The binder covers a helical surface of a DUF1311 domain-containing protein from Rhodobacterales. One part of this surface is rich in arginine, another carries acidic side chains beside a histidine, and aromatic and aliphatic residues lie among the charges.

The target sequence, possibly one domain of the protein, is: MTQSAMNACAHEAWVKADEDLNDTYAWAMDRANSMSEETAEALRTAQRAWIPYRDAACEAEGILFEGGSIQPLIVYTCLEHLTRQRTEEMRAVYEMN

The starting binder is an antibody Fv: VH: QVQLQQSGAELVKPGASVKISCKASGVTFDDDFYNWVKQRPGKGLEWIGQIDPDTGKANYNGKFKGKATLTADKSSSTAYMQLSSLSSEDSAVYFCARNYIFFATSKKFYWGQGTSVTVSS VL: DIQMTQTTSSLSASLGDRVTISCRASQDIFRYLNWYQQKPDGTVKLLIYYTDYLSSGVPSRFSGSGSGTDYSLTISNLEQEDIATYFCQQHFLTPFTFGGGTKLEIK

Numbering is sequential along each chain. Binder residues are labelled heavy or light, and all others belong to the target. Every structure and every effect on binding is computed, not measured.

At the start, heavy Asp30 and Asp31 form salt bridges with Arg44, and heavy Asp52 and Asp54 with Arg48. CDR-H3 spans the surface from Trp14 to Ile51, while the light chain meets His11, Glu12 and Val15.

## Round 1: heavy 31 and 100

Per the model, changing heavy aspartate 31 to glutamine and heavy tyrosine 100 to isoleucine probably lowers affinity. The aspartate pairs with Arg44, and the tyrosine rests against Tyr25. Losing either the charge or the ring could be responsible, but the variant cannot be placed reliably on the target. The starting design stays.

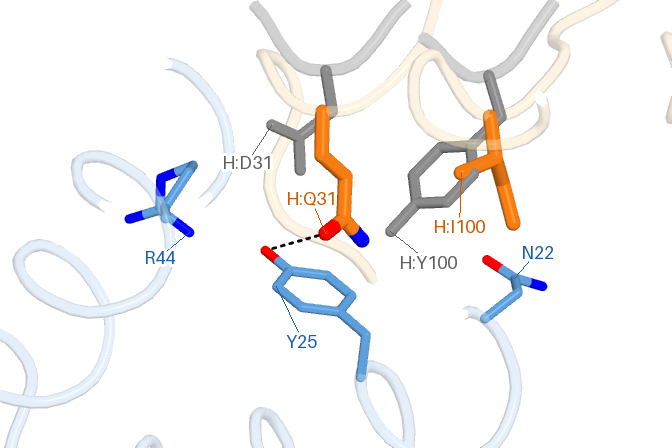
Heavy aspartate 31 to glutamine and tyrosine 100 to isoleucine near Asn22, Tyr25 and Arg44, with old side chains gray, new ones orange and target residues blue. Each close-up shows one of several predicted models, with close polar atoms joined by dashes; the discussion ignores those that don't recur across predictions.

## Round 2: heavy 54 and light 53

Changing heavy aspartate 54 to tyrosine and light tyrosine 53 to asparagine should make predicted binding tighter. Heavy Tyr54 gives up the salt bridge to Arg48 but still lies against it, a plausible fit because aromatic rings associate well with arginine. Light Asn53 loses only a glancing contact with Glu19. Elsewhere, heavy Asp30 loses its bridge to Arg44, and light Tyr50 its packing with His11. Neither change can be credited alone, and both are carried forward.

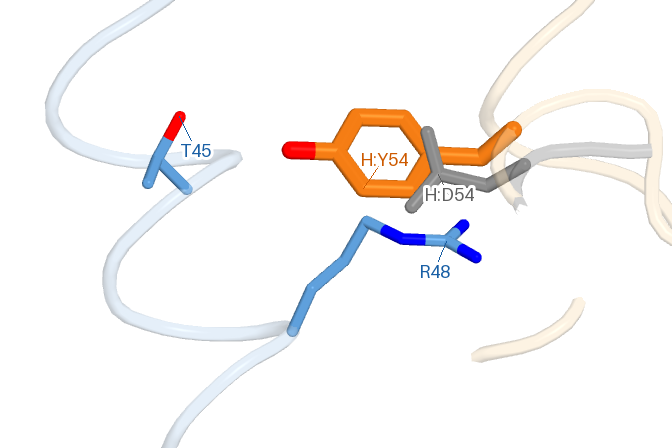
Heavy aspartate 54 to tyrosine, beside Thr45 and Arg48.

## Round 3: heavy 52 and light 31

After heavy aspartate 52 and light arginine 31 are each changed to asparagine, modelled binding deteriorates sharply. The original residues form salt bridges with Arg48 and Glu12, respectively. Asparagine can hydrogen-bond but has no charge, so lost electrostatic pairing is a likely cause, although no dependable structure emerges. Both changes are dropped.

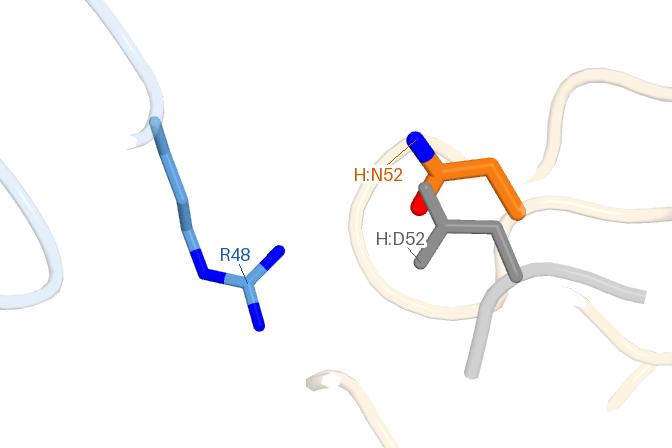
Heavy aspartate 52 to asparagine, beside Arg48.

## Round 4: heavy 30 and 102

The model suggests that changing heavy aspartate 30 to serine and heavy phenylalanine 102 to leucine lowers affinity. The serine preserves the backbone hydrogen bond to Arg48. In CDR-H3, the leucine keeps the phenylalanine's contacts with Asn22, Tyr25, Gln47 and Ile51 but no longer reaches Arg48, perhaps because it lacks the ring's broad face. Neither change is kept.

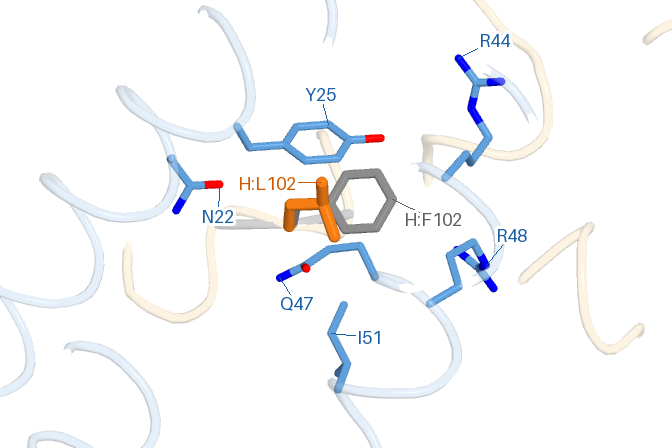
Heavy phenylalanine 102 to leucine, among Tyr25, Gln47, Arg48 and Ile51.

## Round 5: heavy 101 and light 30

Changing heavy isoleucine 101 to valine and light phenylalanine 30 to glutamate is expected to tighten binding. The isoleucine only grazes Arg48 and Ile51, whereas the smaller valine settles against Arg48. In CDR-L1, a ring that brushes His11 gives way to a carboxylate that hydrogen-bonds to Tyr76. Light Tyr50 also gains packing and a hydrogen bond with His11. Either site may contribute, and both changes join the best design so far.

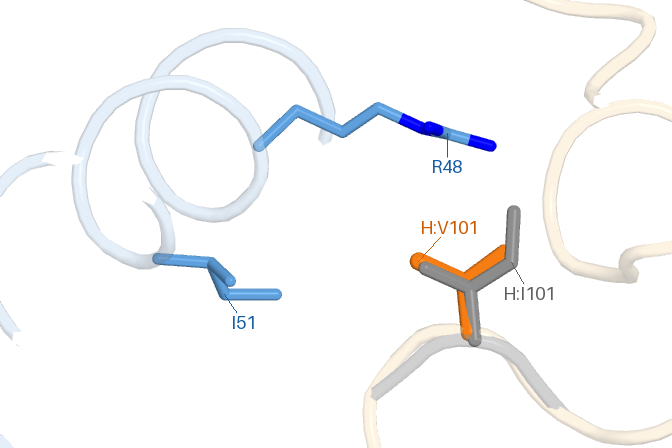
Heavy isoleucine 101 to valine, beside Arg48 and Ile51.

## Round 6: heavy 31 and light 30

With heavy aspartate 31 changed to arginine and light glutamate 30 to histidine, predicted binding deteriorates greatly. The aspartate lies against Arg44 in a salt bridge, and the glutamate bonds to Tyr76. An arginine facing Arg44 would presumably be repelled, but the variant's placement is too uncertain to show this. Both acids stay.

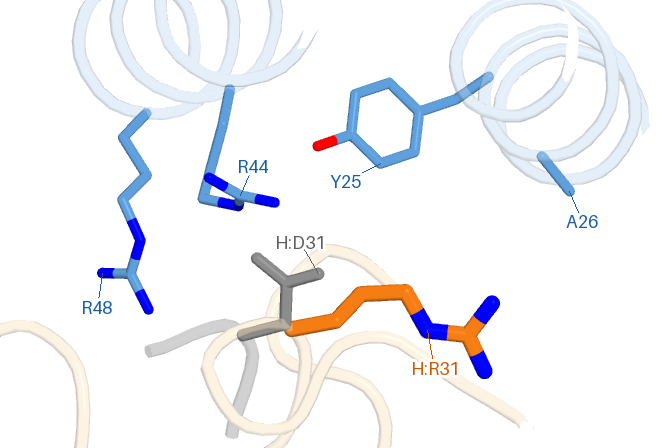
Heavy aspartate 31 to arginine, near Tyr25, Arg44 and Arg48.

## Round 7: heavy 103 and light 30

Per the model, changing heavy phenylalanine 103 to tryptophan and light glutamate 30 to glutamine probably does not alter affinity. The larger ring keeps contact with Asn22 and extends to Glu19, without evident benefit. Glutamine retains the hydrogen bond to Tyr76, suggesting that this contact needs no charge. The best design so far stands.

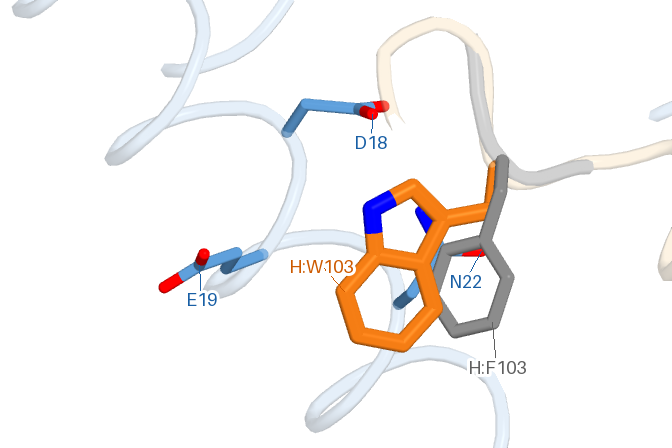
Heavy phenylalanine 103 to tryptophan, near Asp18, Glu19 and Asn22.

## Round 8: heavy 103 and 105

Changing heavy phenylalanine 103 and heavy threonine 105 each to serine should leave computed binding about the same. Heavy Ser103 merely skims Asp18 and Asn22. Heavy Ser105 loses contact with Trp14 but, still bearing a hydroxyl, keeps the hydrogen bonds to Asp18. New packing of heavy Tyr54 with Arg44 and heavy Tyr100 with Asn22 may offset losses such as the backbone bond between heavy Phe102 and Asn22. The pair is not adopted.

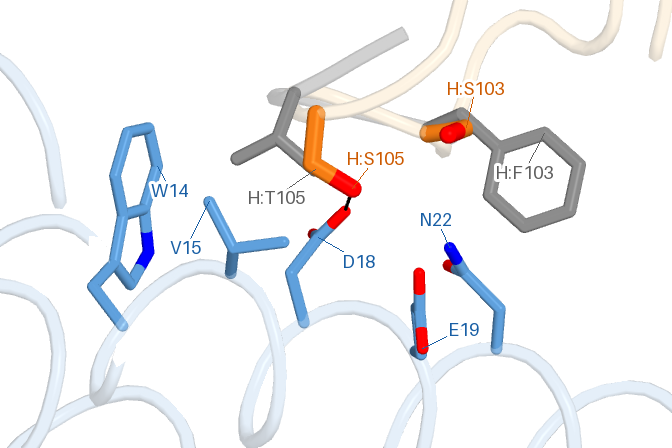
Heavy phenylalanine 103 and threonine 105 to serine, near Trp14, Val15, Asp18 and Asn22.

## Round 9: heavy 105 and light 32

After heavy threonine 105 is changed to tyrosine and light tyrosine 32 to isoleucine, modelled binding deteriorates markedly. Bulky heavy Tyr105 bonds to Glu19 but loses Trp14 and the backbone and side-chain hydrogen bonds to Asp18. Light Ile32 still touches His11 but has no hydroxyl to bond with it. The new contact apparently cannot replace these polar anchors, and the variant is discarded.

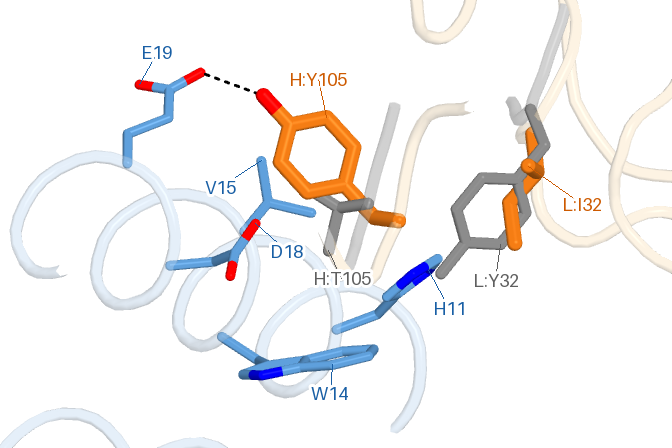
Heavy threonine 105 to tyrosine and light tyrosine 32 to isoleucine, near His11, Trp14, Asp18 and Glu19.

## Round 10: heavy 102 and 104

According to the model, changing heavy phenylalanine 102 to tyrosine and heavy alanine 104 to glutamine probably preserves affinity. Tyrosine reproduces the phenylalanine's contacts, as their shared ring would suggest. Glutamine keeps the backbone bond to Asp18 and trades Trp14 for packing with Ile51 and Arg54 and a hydrogen bond to the latter. The exchange seems even and is not carried forward.

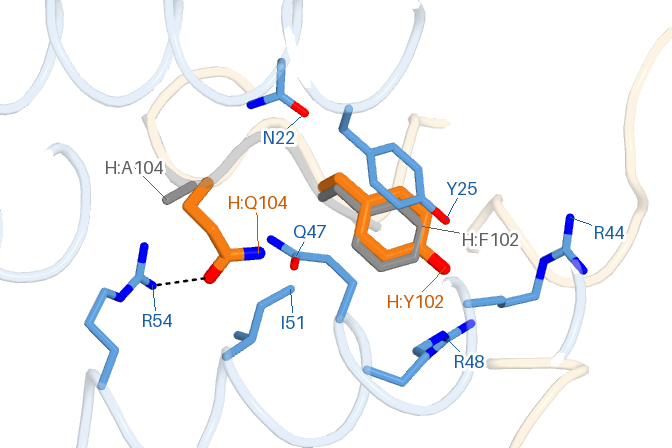
Heavy phenylalanine 102 to tyrosine and alanine 104 to glutamine, near Tyr25, Arg48, Ile51 and Arg54.

## Round 11: heavy 102 and light 31

Changing heavy phenylalanine 102 to isoleucine and light arginine 31 to leucine is expected to make binding much weaker. The isoleucine loses Arg48 and the backbone bond to Asn22. The uncharged leucine cannot form the salt bridge to Glu12, and light Tyr50 stops packing against that glutamate. The damage may come from both sites, and neither change is kept.

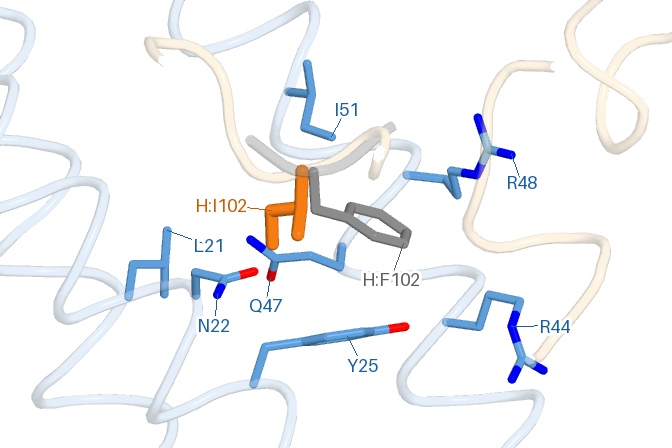
Heavy phenylalanine 102 to isoleucine, among Asn22, Tyr25, Gln47, Arg48 and Ile51.

## Round 12: light 32 and 50

With light tyrosine 32 changed to serine and light tyrosine 50 to glutamate, predicted binding deteriorates. Both tyrosines lie against His11 and hydrogen-bond to it, and light Tyr50 also engages Glu12 and Val15. The serine scarcely reaches His11, and the glutamate only brushes Val15. Lost ring contact is a likely cause, perhaps compounded by repulsion from Glu12. The tyrosines stay.

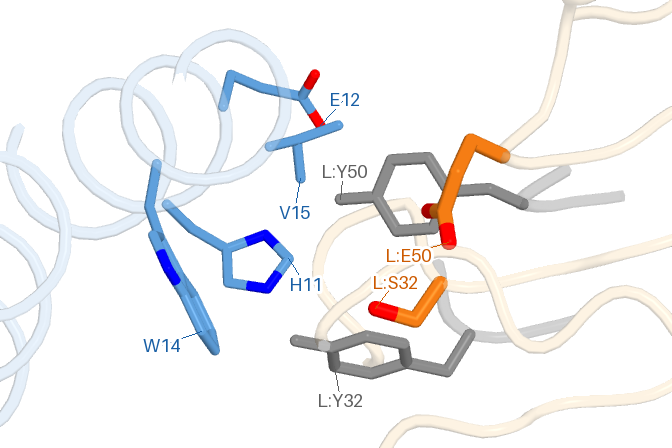
Light tyrosine 32 to serine and tyrosine 50 to glutamate, near His11, Glu12 and Val15.

## Round 13: heavy 52 and 102

Per the model, changing heavy aspartate 52 to leucine and heavy phenylalanine 102 to tyrosine probably lowers affinity greatly. No trustworthy arrangement of the complex is found. Because the same tyrosine keeps the ring's contacts in round 10, suspicion falls on the leucine, which cannot form the aspartate's salt bridge to Arg48. The variant is set aside.

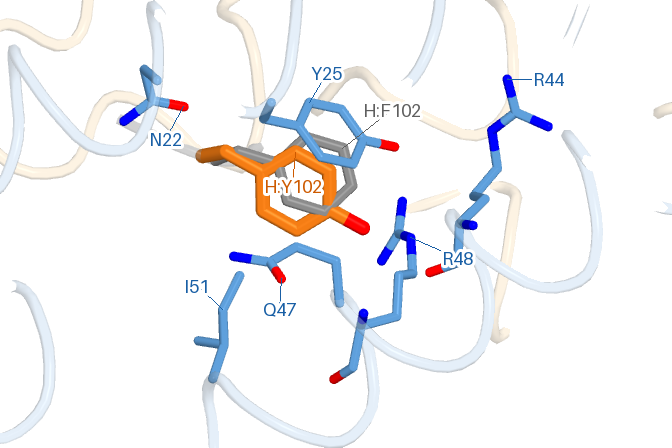
Heavy phenylalanine 102 to tyrosine, overlaid on the earlier design's pose near Tyr25, Arg48 and Ile51.

## Round 14: heavy 102 and 104

Changing heavy phenylalanine 102 to methionine and heavy alanine 104 to asparagine should weaken modelled binding. Methionine touches the same residues as the ring but loses the backbone bond to Asn22. Asparagine loses Trp14 and the backbone bond to Asp18, leaving only faint contact with Asp18 and Arg54. Although heavy Asp31 gains a hydrogen bond to Tyr25, CDR-H3 appears less securely seated. Both changes are dropped.

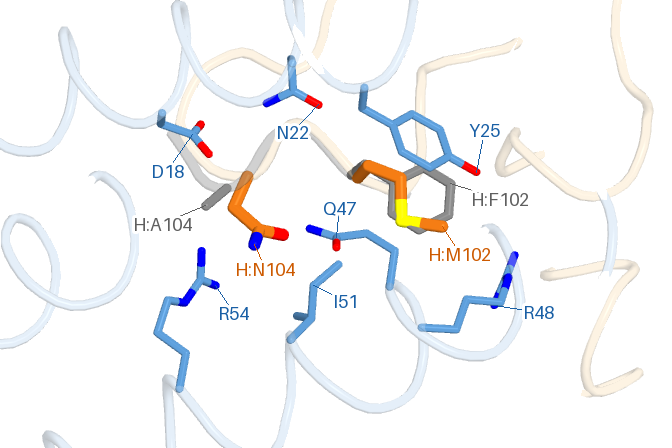
Heavy phenylalanine 102 to methionine and alanine 104 to asparagine, near Asp18, Asn22, Tyr25 and Arg54.

## Round 15: heavy 52 and 102

After heavy aspartate 52 is changed to valine and heavy phenylalanine 102 to glutamate, computed binding deteriorates severely. The new contacts cannot be modelled with confidence. Valine removes the charge that pairs with Arg48, while glutamate would bring a carboxylate to the ring's place against Tyr25 and Ile51, where shedding water is probably costly. The best design so far is unchanged.

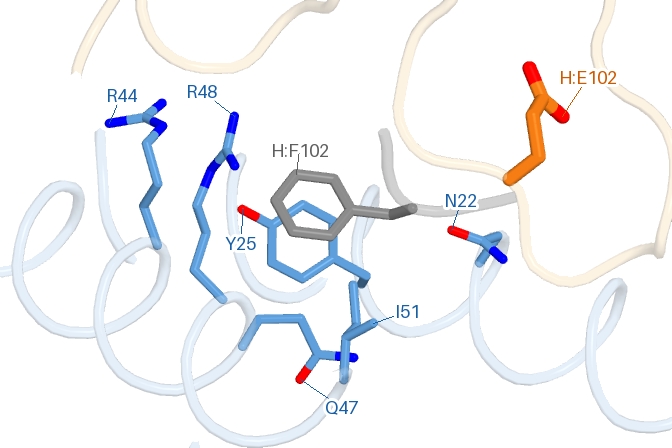
Heavy phenylalanine 102 to glutamate, overlaid on the earlier design's pose near Tyr25, Arg48 and Ile51.

## Round 16: heavy 30 and 103

Per the model, changing heavy aspartate 30 to glutamine and heavy phenylalanine 103 to serine probably boosts affinity. The longer glutamine keeps the backbone bond to Arg48 and adds packing against Arg44. The serine largely releases Asn22. As in round 8, heavy Tyr54 gains Arg44 and heavy Tyr100 gains Asn22, while heavy Asp31 loses packing with Arg44 and heavy Phe102 its bond to Asn22. That round's neutral result hints that the glutamine helps, but heavy 105 also differs, so credit remains uncertain. Both changes are kept.

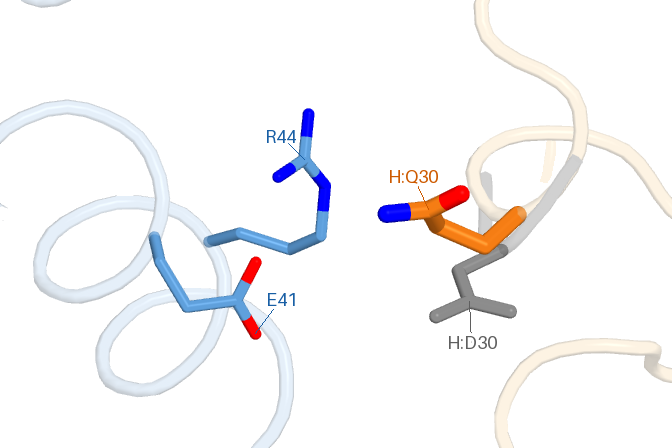
Heavy aspartate 30 to glutamine, beside Glu41 and Arg44.

## The resulting design

The best design overall comes from round 16 and is predicted to bind far better than the start. It carries heavy Gln30, Tyr54, Val101 and Ser103, and light Glu30 and Asn53. Its interface is modelled with confidence and includes a hydrogen bond from heavy Tyr54 to Thr45.

Its sequence is: VH: QVQLQQSGAELVKPGASVKISCKASGVTFQDDFYNWVKQRPGKGLEWIGQIDPYTGKANYNGKFKGKATLTADKSSSTAYMQLSSLSSEDSAVYFCARNYVFSATSKKFYWGQGTSVTVSS VL: DIQMTQTTSSLSASLGDRVTISCRASQDIERYLNWYQQKPDGTVKLLIYYTDNLSSGVPSRFSGSGSGTDYSLTISNLEQEDIATYFCQQHFLTPFTFGGGTKLEIK

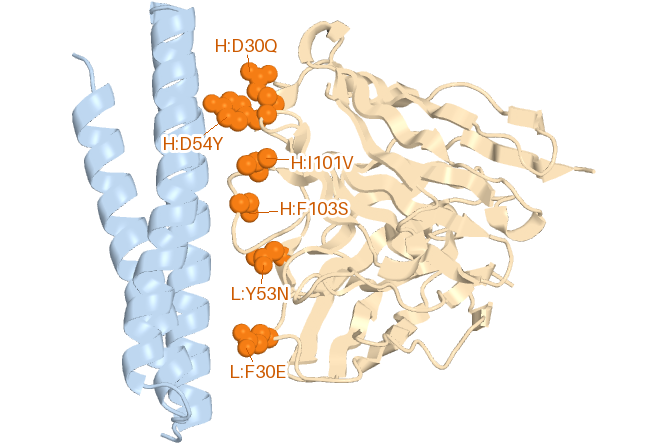
The final complex, with the target pale blue, the binder pale orange and side chains that differ from the start as orange spheres.

Around Arg44 and Arg48, the predictions favor aspartates at heavy 31 and 52, flanked by neutral side chains that lie against the arginines: heavy Gln30, Tyr54 and Val101. In CDR-H3, they favor phenylalanine or tyrosine at heavy 102, the ring of heavy Tyr100 against Tyr25, and a hold on Asp18 through alanine or glutamine at heavy 104 and a small hydroxyl side chain at heavy 105. Heavy 103 tolerates both large and small residues. On the light chain, they favor glutamate or glutamine at 30 for Tyr76, arginine at 31 for Glu12, and tyrosines at 32 and 50 over His11, Glu12 and Val15.

Since the changes come in pairs, each preference is an inference. Together, the predictions argue against neutralizing or reversing the charges at heavy 31, heavy 52 and light 31, removing the rings at heavy 100, heavy 102, light 32 and light 50, or crowding heavy 105 at the cost of its hydrogen bonds to Asp18.